Designing a minibinder against a PemK-like, MazF-like toxin

The surface covered by the binder is a patch of loops and neighboring strands, where tyrosines and aliphatic side chains lie among charged groups and exposed backbone. It belongs to a PemK-like, MazF-like toxin of a type II toxin-antitoxin system from Actinomycetes. Nothing here was measured in an experiment: all structures and binding effects are computed predictions.

Target sequence: MPGNTPENGDVYRVYRNVTTDPAKVGKPRRPIACVAAQKADPYAWRGMARSSTDGRPQDGDLFSPHQDSLGLDKDGYWSTRWLHHVLKAKTGGLACSYLGHLTQPEKSDVLALYRNRLK

Starting binder, 90 residues: NKEEPEKKHANRIIKILFRTKDDFDEAIKEGDLKEAKETLIAFAEILEALDEVIEELEDKKDKKEFTKEKNKIIKILKEMIKELIKKINQ

Modelled complex:
């Protein structure tokens, strides 16, 4: 029985081990934005992580300014290099705590970055 | 030969629980009690997800085997709690 599914644009502080590949998360916890439902895996949602240290704007990573409303105290980047499956069962718990919803235009830009990942 | 999705998820959760135990042990070793506490809570939350997926399994033999594994992992949780309390009291 799957847990809660966030809406696209919801951002969570995600403990790396509630993802399917915690080594790619790196730090124990990172902001991850929901970018899609995962139809092939009823127990997970598809997320894109944010990093304040490892952005590559020359490669198309999306700049994400610091945002007090989301508890993001440093500038950073969203990147398709950081796509994760996040377990639904812990969405909203302490292992995957809600930070907020992306505002425009960042929400649309993040979702477009995800949708264009295979082109 | 494809594995039932519930069984695949149960196996994935078990792997995640052992990785979380490793993170807990590292936090204890480093003396990072805030991280150890947060990791313990995550372990307990993830263990609840295991119990839920075990109930969704169709095969009774699989339910029994995963329940045995869950019970071993509950013992690990109890030891993690004892270790954290011991460190807090030092």

Swaps and position numbers refer to the binder, while a residue name such as Y43 belongs to the target unless labeled otherwise. The binder's first helix runs along Y15 to P22 and reaches D41 and Y43. Its second helix meets R29, Y15, V18, Y43 and the loop from K90 to A95. Each mutant is built on, and compared with, the incumbent, meaning the best design so far.

The first mutant has H to W at position 9, I to M at 16 and E to D at 38. The histidine rests on Y43, the isoleucine on N17, and the glutamate forms salt bridges with R13 and R29. The predicted gain is large, and this becomes the incumbent. The tryptophan lies against T20, Y43, A44 and L87, the methionine follows the loop from N17 to T20, and the aspartate trades the salt bridges for contact with L94. Broader burial by the first helix is a likely reason, though no swap is tested alone.

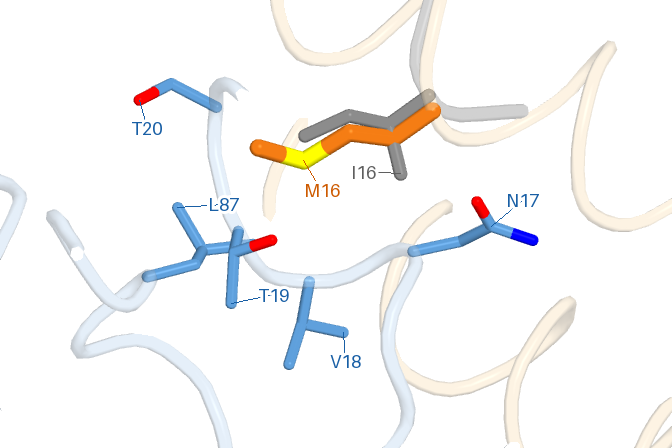
I to M at position 16 beside target N17, V18, T19, T20 and L87, with the old side chain gray, the new one orange and target residues blue. Here and below, any dashes link polar atoms that lie close in one sampled model; the text follows the consensus of the predictions, so the two can differ.

Next come K to R at position 37, D to E at 38, A to I at 42 and E to H at 56. Position 37 has no lasting target contact, 38 touches L94, 42 touches Y15, and 56 grazes Y43. Computed binding stays about level, and the incumbent remains. The glutamate regains a salt bridge with R29 and the isoleucine spans Y15, L94 and A95, but these added contacts bring no net benefit.

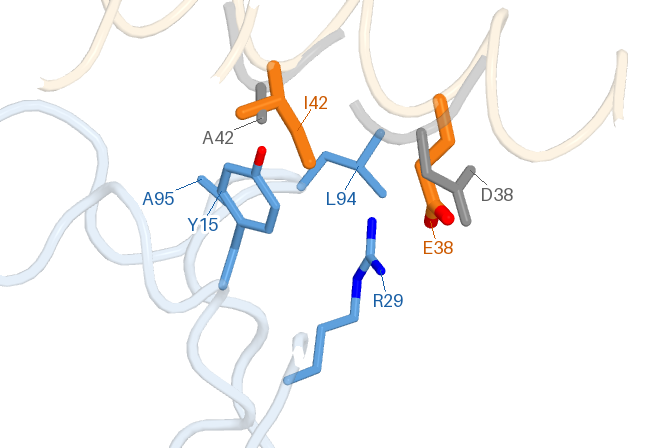
A to I at position 42 and D to E at 38, with target Y15, R29, L94 and A95.

Another mutant pairs E to D at position 3, away from the interface, with R to L at 19, where the arginine lies against N17 and P22. The pair is predicted to strengthen binding and is carried forward. The leucine keeps those contacts, and a backbone hydrogen bond to N17 appears. Since position 3 still makes no contact, a closer fit at 19 is the likelier cause.

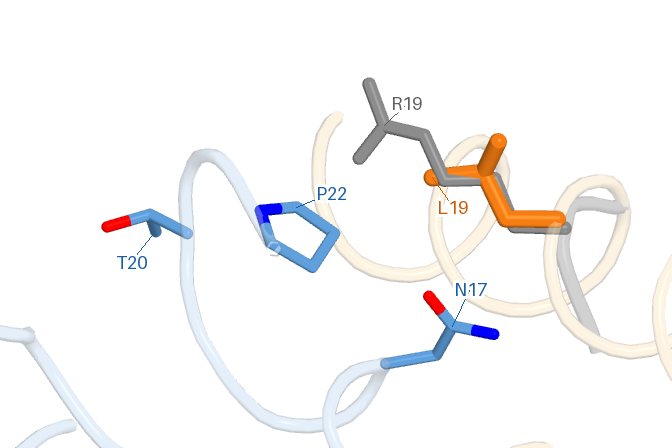
R to L at position 19, with target N17, T20 and P22.

E to P at position 6 is tried with W to H at 9. The glutamate hydrogen-bonds to Y43, while the tryptophan covers T20, Y43, A44 and L87 and hydrogen-bonds to D41. Computed binding goes down sharply, so both are discarded. The proline only brushes Y43, the histidine retains Y43 alone, and positions 13, 16 and 19 also lose contacts. The large ring probably seats the whole helix, although proline may disturb that helix too.

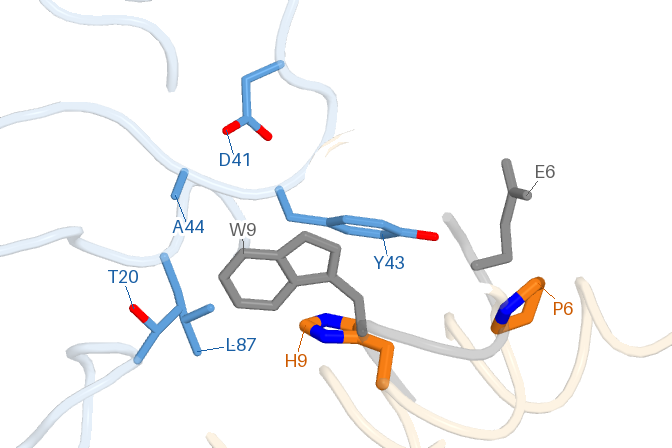
W to H at position 9 and E to P at 6, with target T20, D41, Y43, A44 and L87.

On the second helix, a mutant combines E to A at position 35, T to W at 39, E to L at 45 and I to D at 46. Position 35 forms a salt bridge with R29, 39 grazes Y15 and R29, 45 hydrogen-bonds to the backbone of L94 and A95, and 46 contacts Y15 and V18. A large predicted loss rules it out, and the binder can no longer be placed reliably. Leucine cannot make the glutamate's hydrogen bonds, and aspartate puts charge beside nonpolar surface; either could be costly.

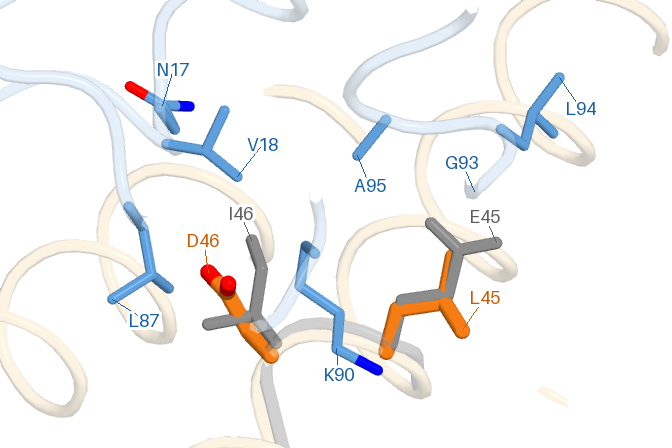
E to L at position 45 and I to D at 46, overlaid on the earlier pose, with target N17, V18, L87, K90, G93, L94 and A95.

The next swaps are T to I at position 20, T to I at 39 and E to Q at 45. The first threonine sits against Y15, the second skims Y15 and R29, and the glutamate holds the backbone of L94 and A95. The predicted effect is strongly negative, and the incumbent stays. With no dependable model of the complex, crowding near Y15 by the larger isoleucines is only a guess.

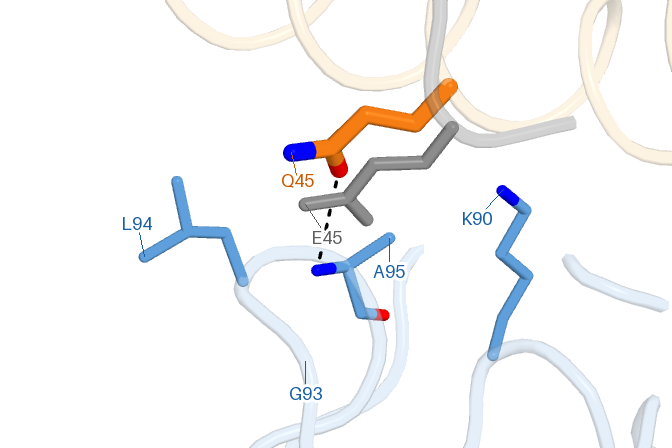
E to Q at position 45, with target K90, G93, L94 and A95.

L to S at position 19 comes with D to Y at 23 and E to L at 35. The leucine contacts N17 and P22, the aspartate hydrogen-bonds to Y15 and N17 while pairing with R16, and the glutamate pairs with R29. This set is predicted to weaken binding greatly and is dropped. Its placement is uncertain, but a bulky, neutral tyrosine seems unlikely to reproduce the aspartate's compact polar network.

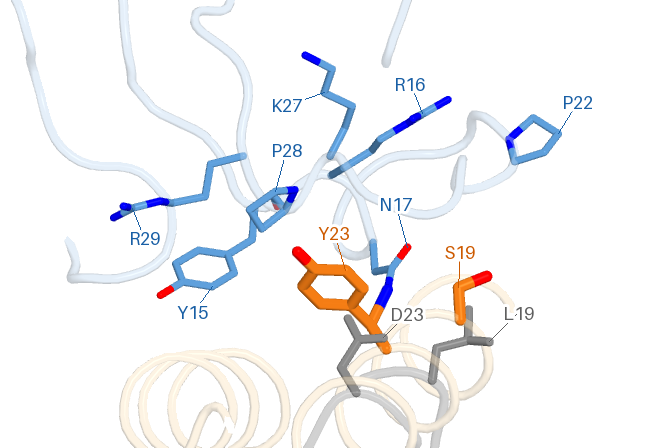
D to Y at position 23 and L to S at 19, with target Y15, R16, N17, P22, K27, P28 and R29.

Two acids become amides with E to Q at position 45 and E to Q at 48. The former lies against K90 and G93 and bonds to the backbone of L94 and A95; the latter forms a salt bridge with K90. Computed binding goes down, leaving the incumbent in place. The backbone hydrogen bonds survive, but both residues largely let go of K90, suggesting that negative charge helps here. Because this complex holds together, glutamine at 45 probably does not by itself explain the earlier collapse with isoleucines at 20 and 39.

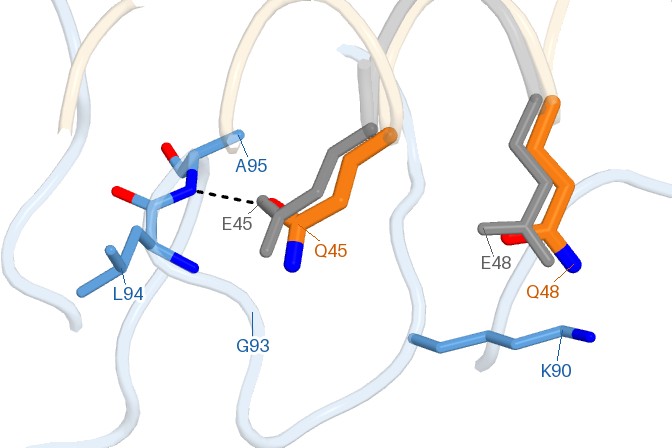
E to Q at positions 45 and 48, with target K90, G93, L94 and A95.

T to R at position 39 accompanies I to V at 41. The threonine lightly touches Y15 and R29, and the isoleucine leans on L94. The result is a large predicted loss with no trustworthy placement, and neither swap is kept. Arginine may be repelled by R29 or simply lack room, which would fit the results for mutants carrying tryptophan or isoleucine at 39. Valine may also cover L94 less well.

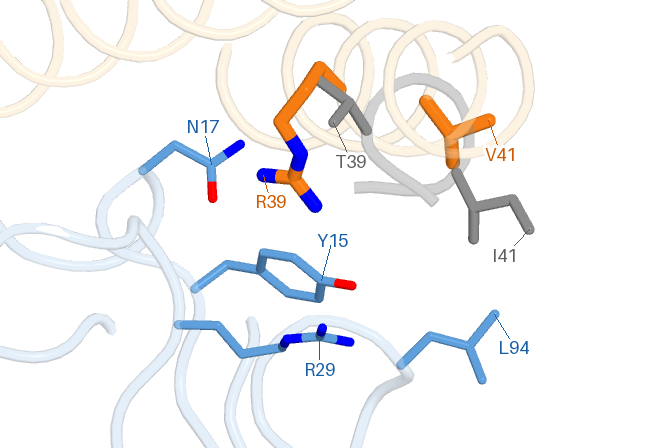
T to R at position 39 and I to V at 41, with target Y15, N17, R29 and L94.

A further mutant has E to V at position 6, K to L at 8 and E to L at 35. The glutamates engage Y43 and R29 respectively, and the lysine has no stable partner on the target. Predicted binding is essentially unchanged, so the incumbent stands. The valine only grazes Y43 and the leucine at 35 grazes P28, while position 56 picks up a hydrogen bond to Y43. Both glutamates appear dispensable, which shifts suspicion for their earlier losses toward companion swaps such as those at 9 and 23.

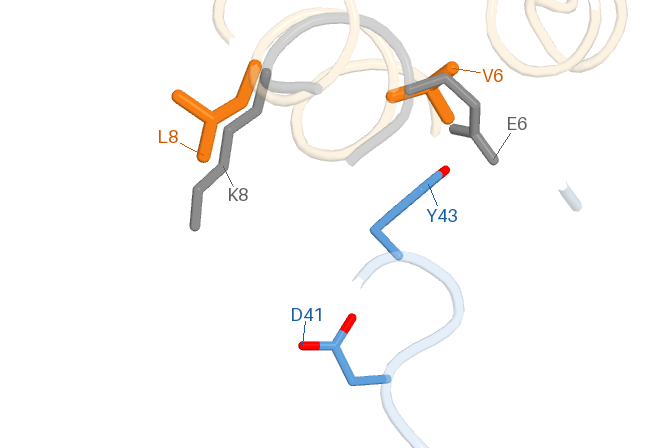
E to V at position 6 and K to L at 8, with target D41 and Y43.

D to A at position 38, E to R at 45 and E to D at 48 alter the acids facing L94, the K90 to A95 loop and K90, respectively. Computed binding falls steeply, and the mutant is set aside. The binder shifts: 38 and 48 lose contact, the arginine merely brushes K90, and 41 leaves L94. Arginine is poorly suited to replacing a hydrogen-bond acceptor next to a lysine, which probably helps release this loop.

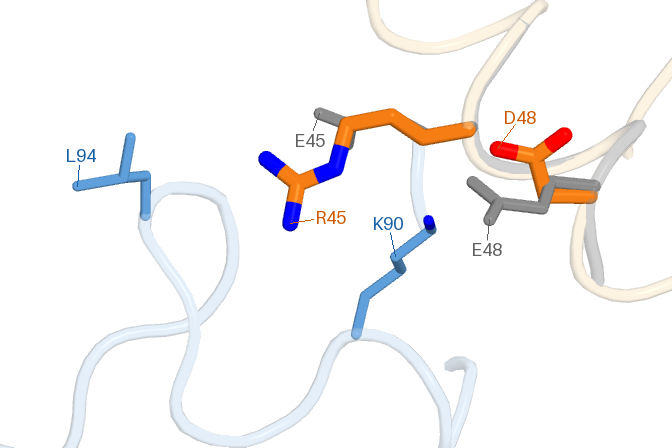
E to R at position 45 and E to D at 48, with target K90 and L94 and the old binder overlaid on the new pose.

Then come E to N at position 6, R to I at 12, L to D at 19 and D to K at 38. The outgoing residues touch Y43 from 6, T20 from 12, N17 and P22 from 19, and L94 from 38. The predicted effect is about neutral, and nothing is adopted. Asparagine preserves the bond to Y43, isoleucine skims T20, aspartate keeps the backbone bond to N17, and lysine lies against R29. Positions 19 and 38 seem to tolerate quite different charges.

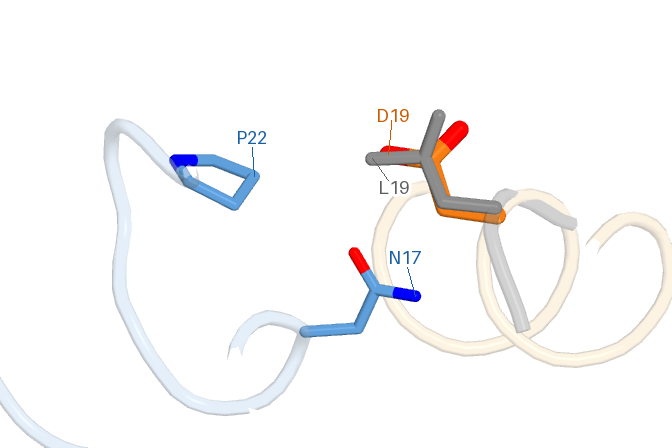
L to D at position 19, with target N17 and P22.

P to Y at position 5 is paired with A to T at 49. The proline makes no lasting contact, and the alanine rests on L87. The swaps are predicted to weaken binding and are not retained. Threonine still touches L87, and tyrosine reaches P42 and Y43 and hydrogen-bonds to D41, but the tryptophan at 9 loses D41. The tyrosine may be competing with it, or threonine may fit less comfortably than alanine.

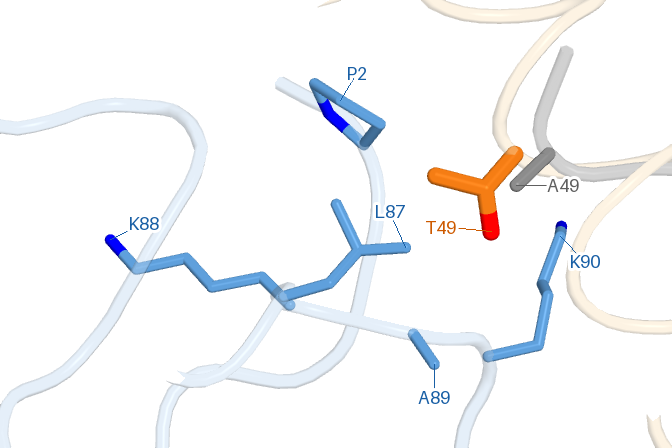
A to T at position 49, with target P2, L87, K88, A89 and K90.

Another combination is E to H at position 6, R to I at 12, A to I at 42 and A to G at 44. Beforehand, 6 hydrogen-bonds to Y43, 12 touches T20, 42 touches Y15 and A95, and 44 has no target partner. Computed binding goes up, making this the incumbent. Histidine keeps the Y43 bond, 12 only grazes T20, glycine makes no contact, and isoleucine at 42 adds L94. Better nonpolar filling is plausible, but both isoleucines appeared earlier in neutral mutants, so the contacts do not fully explain the gain.

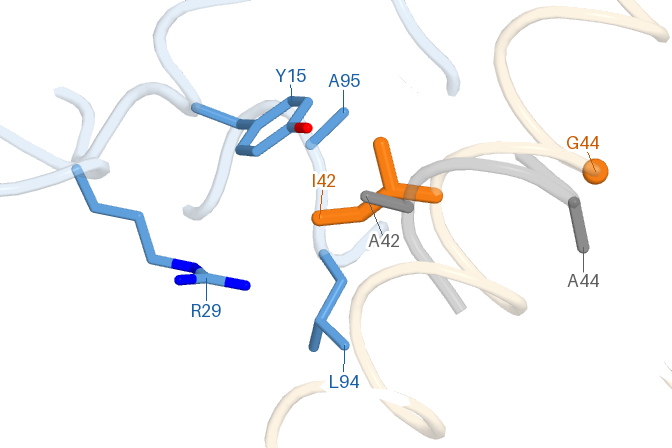
A to I at position 42 and A to G at 44, with target Y15, R29, L94 and A95.

The following mutant carries E to N at position 35, D to T at 38, E to K at 45 and V to I at 53. These positions meet R29, L94, the G93 to A95 stretch and Y43, in that order. The predicted effect is heavily negative, with no reliable bound arrangement, and the incumbent is kept. Lysine at 45 is the leading suspect, since it cannot accept hydrogen bonds from the backbone and brings positive charge toward K90.

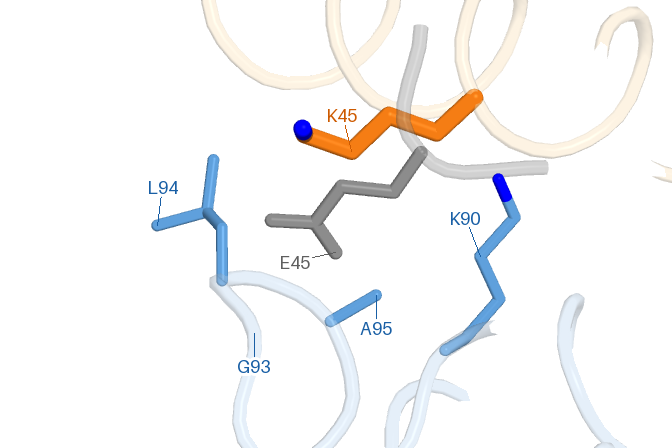
E to K at position 45, with target K90, G93, L94 and A95.

Aromatic rings enter with D to Y at position 38 and V to F at 53, replacing residues that contact L94 and Y43. This gives a predicted loss, and both are dropped. The tyrosine lies against R29 and L94 and hydrogen-bonds to the L94 backbone, while the phenylalanine stays on Y43. The contacts offer no explanation for the decline.

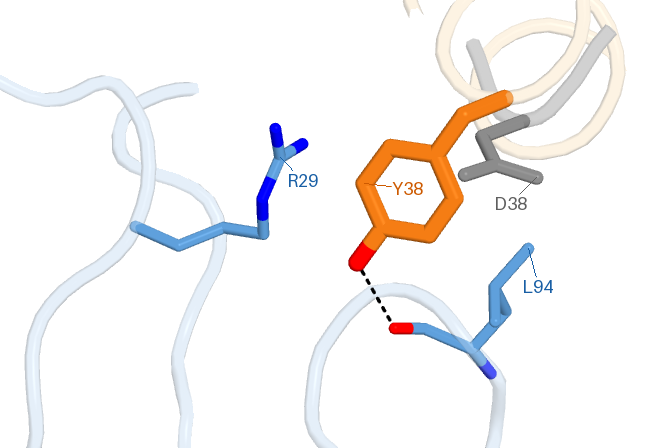
D to Y at position 38, with target R29 and L94.

On the first helix, I to L at position 12 joins I to R at 13, L to V at 19 and T to A at 20. The old residues graze T20, touch L87, engage N17 and touch Y15, respectively. Computed binding drops a long way, the placement becomes uncertain, and the mutant is rejected. Charge beside L87 and reduced coverage of Y15 are possible causes that cannot be separated here.

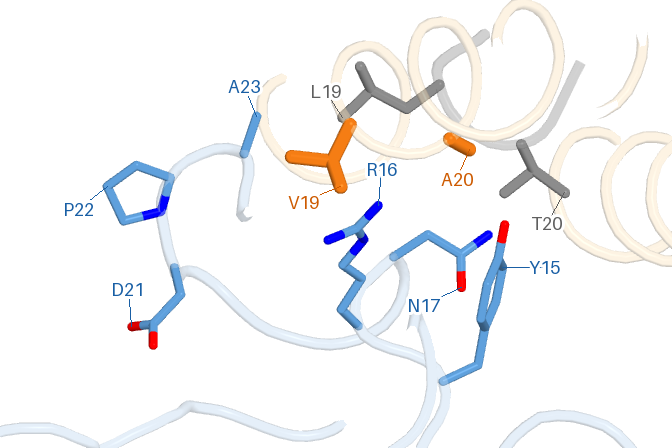
L to V at position 19 and T to A at 20, with target Y15, R16, N17, D21, P22 and A23.

M to Y at position 16 is combined with I to E at 42, I to H at 46 and A to M at 49. The methionine covers N17 to T20 and L87, position 42 covers Y15, L94 and A95, 46 touches V18, and 49 skims L87. A severe predicted loss follows, without a credible complex, so the incumbent holds. Added bulk and polarity probably disrupt the nonpolar middle of the interface.

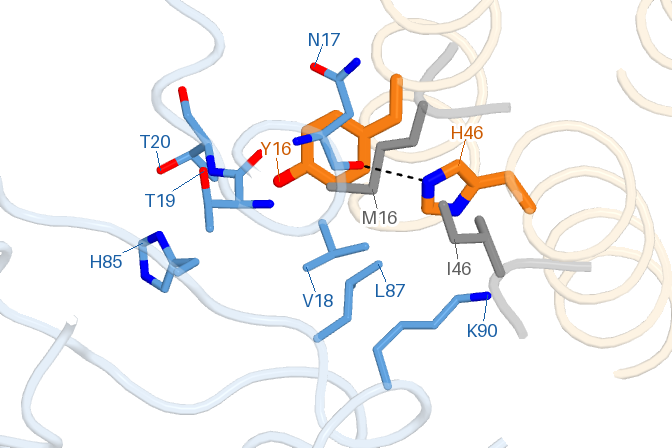
M to Y at position 16 and I to H at 46, with target N17, V18, T19, T20, H85, L87 and K90.

I to Y at position 13, L to Y at 19, E to R at 35 and D to S at 38 change residues that meet L87, N17, R29 and L94, respectively. The combination is predicted to weaken binding greatly and is not kept. No placement is convincing, so the cause is open: the tyrosines may crowd the first helix, and arginine may repel R29.

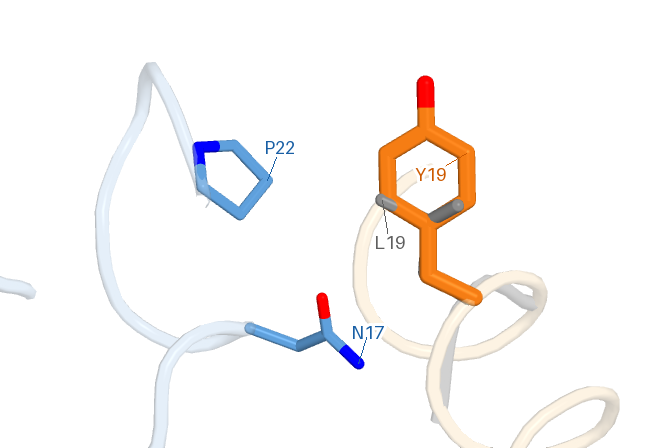
L to Y at position 19, overlaid on the earlier pose, with target N17 and P22.

The best design overall is the incumbent that took histidine at 6 and isoleucine at 42. It differs from the start by binder residues D3, H6, W9, I12, M16, L19, D38, I42 and G44, and shows a large predicted gain with a confidently modelled interface.

Final binder: NKDEPHKKWANIIIKMLFLTKDDFDEAIKEGDLKEAKDTLIIFGEILEALDEVIEELEDKKDKKEFTKEKNKIIKILKEMIKELIKKINQ

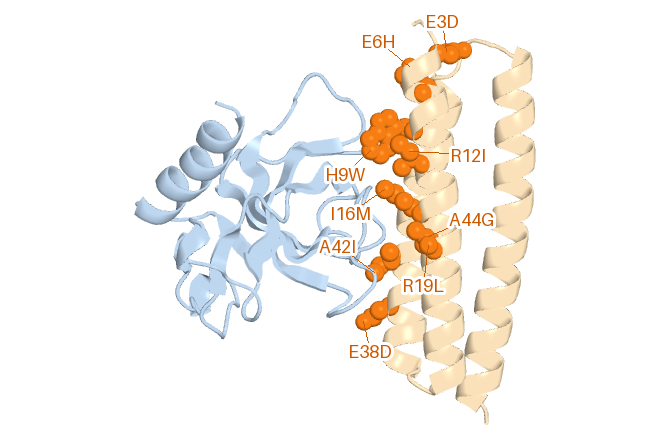
The whole final complex, with the target pale blue, the binder pale orange and side chains that differ from the start as orange spheres.

For this target, the predictions favor a nonpolar center held between polar anchors, though the combined swaps make each assignment an inference. The first helix does best with a large aromatic at position 9 against T20, Y43, A44 and L87, isoleucine at 13 on L87, and a flexible methionine at 16 along N17 to T20. On the second helix, aliphatic residues at 41, 42 and 46 cover L94, A95, Y15 and V18. The favored anchors are aspartate at 23, for Y15, R16 and N17, and glutamate at 45, for the backbone of L94 and A95. Positions 6, 12, 19, 35 and 38 allow some variety.

The predictions argue against shrinking position 9, putting positive charge at 45, removing the acids near K90 together, or introducing charge at 13, 42 or 46. They also favor keeping 20, 39 and 49 small, and give no support to adding rings at 5, 38 or 53 simply to make more contact.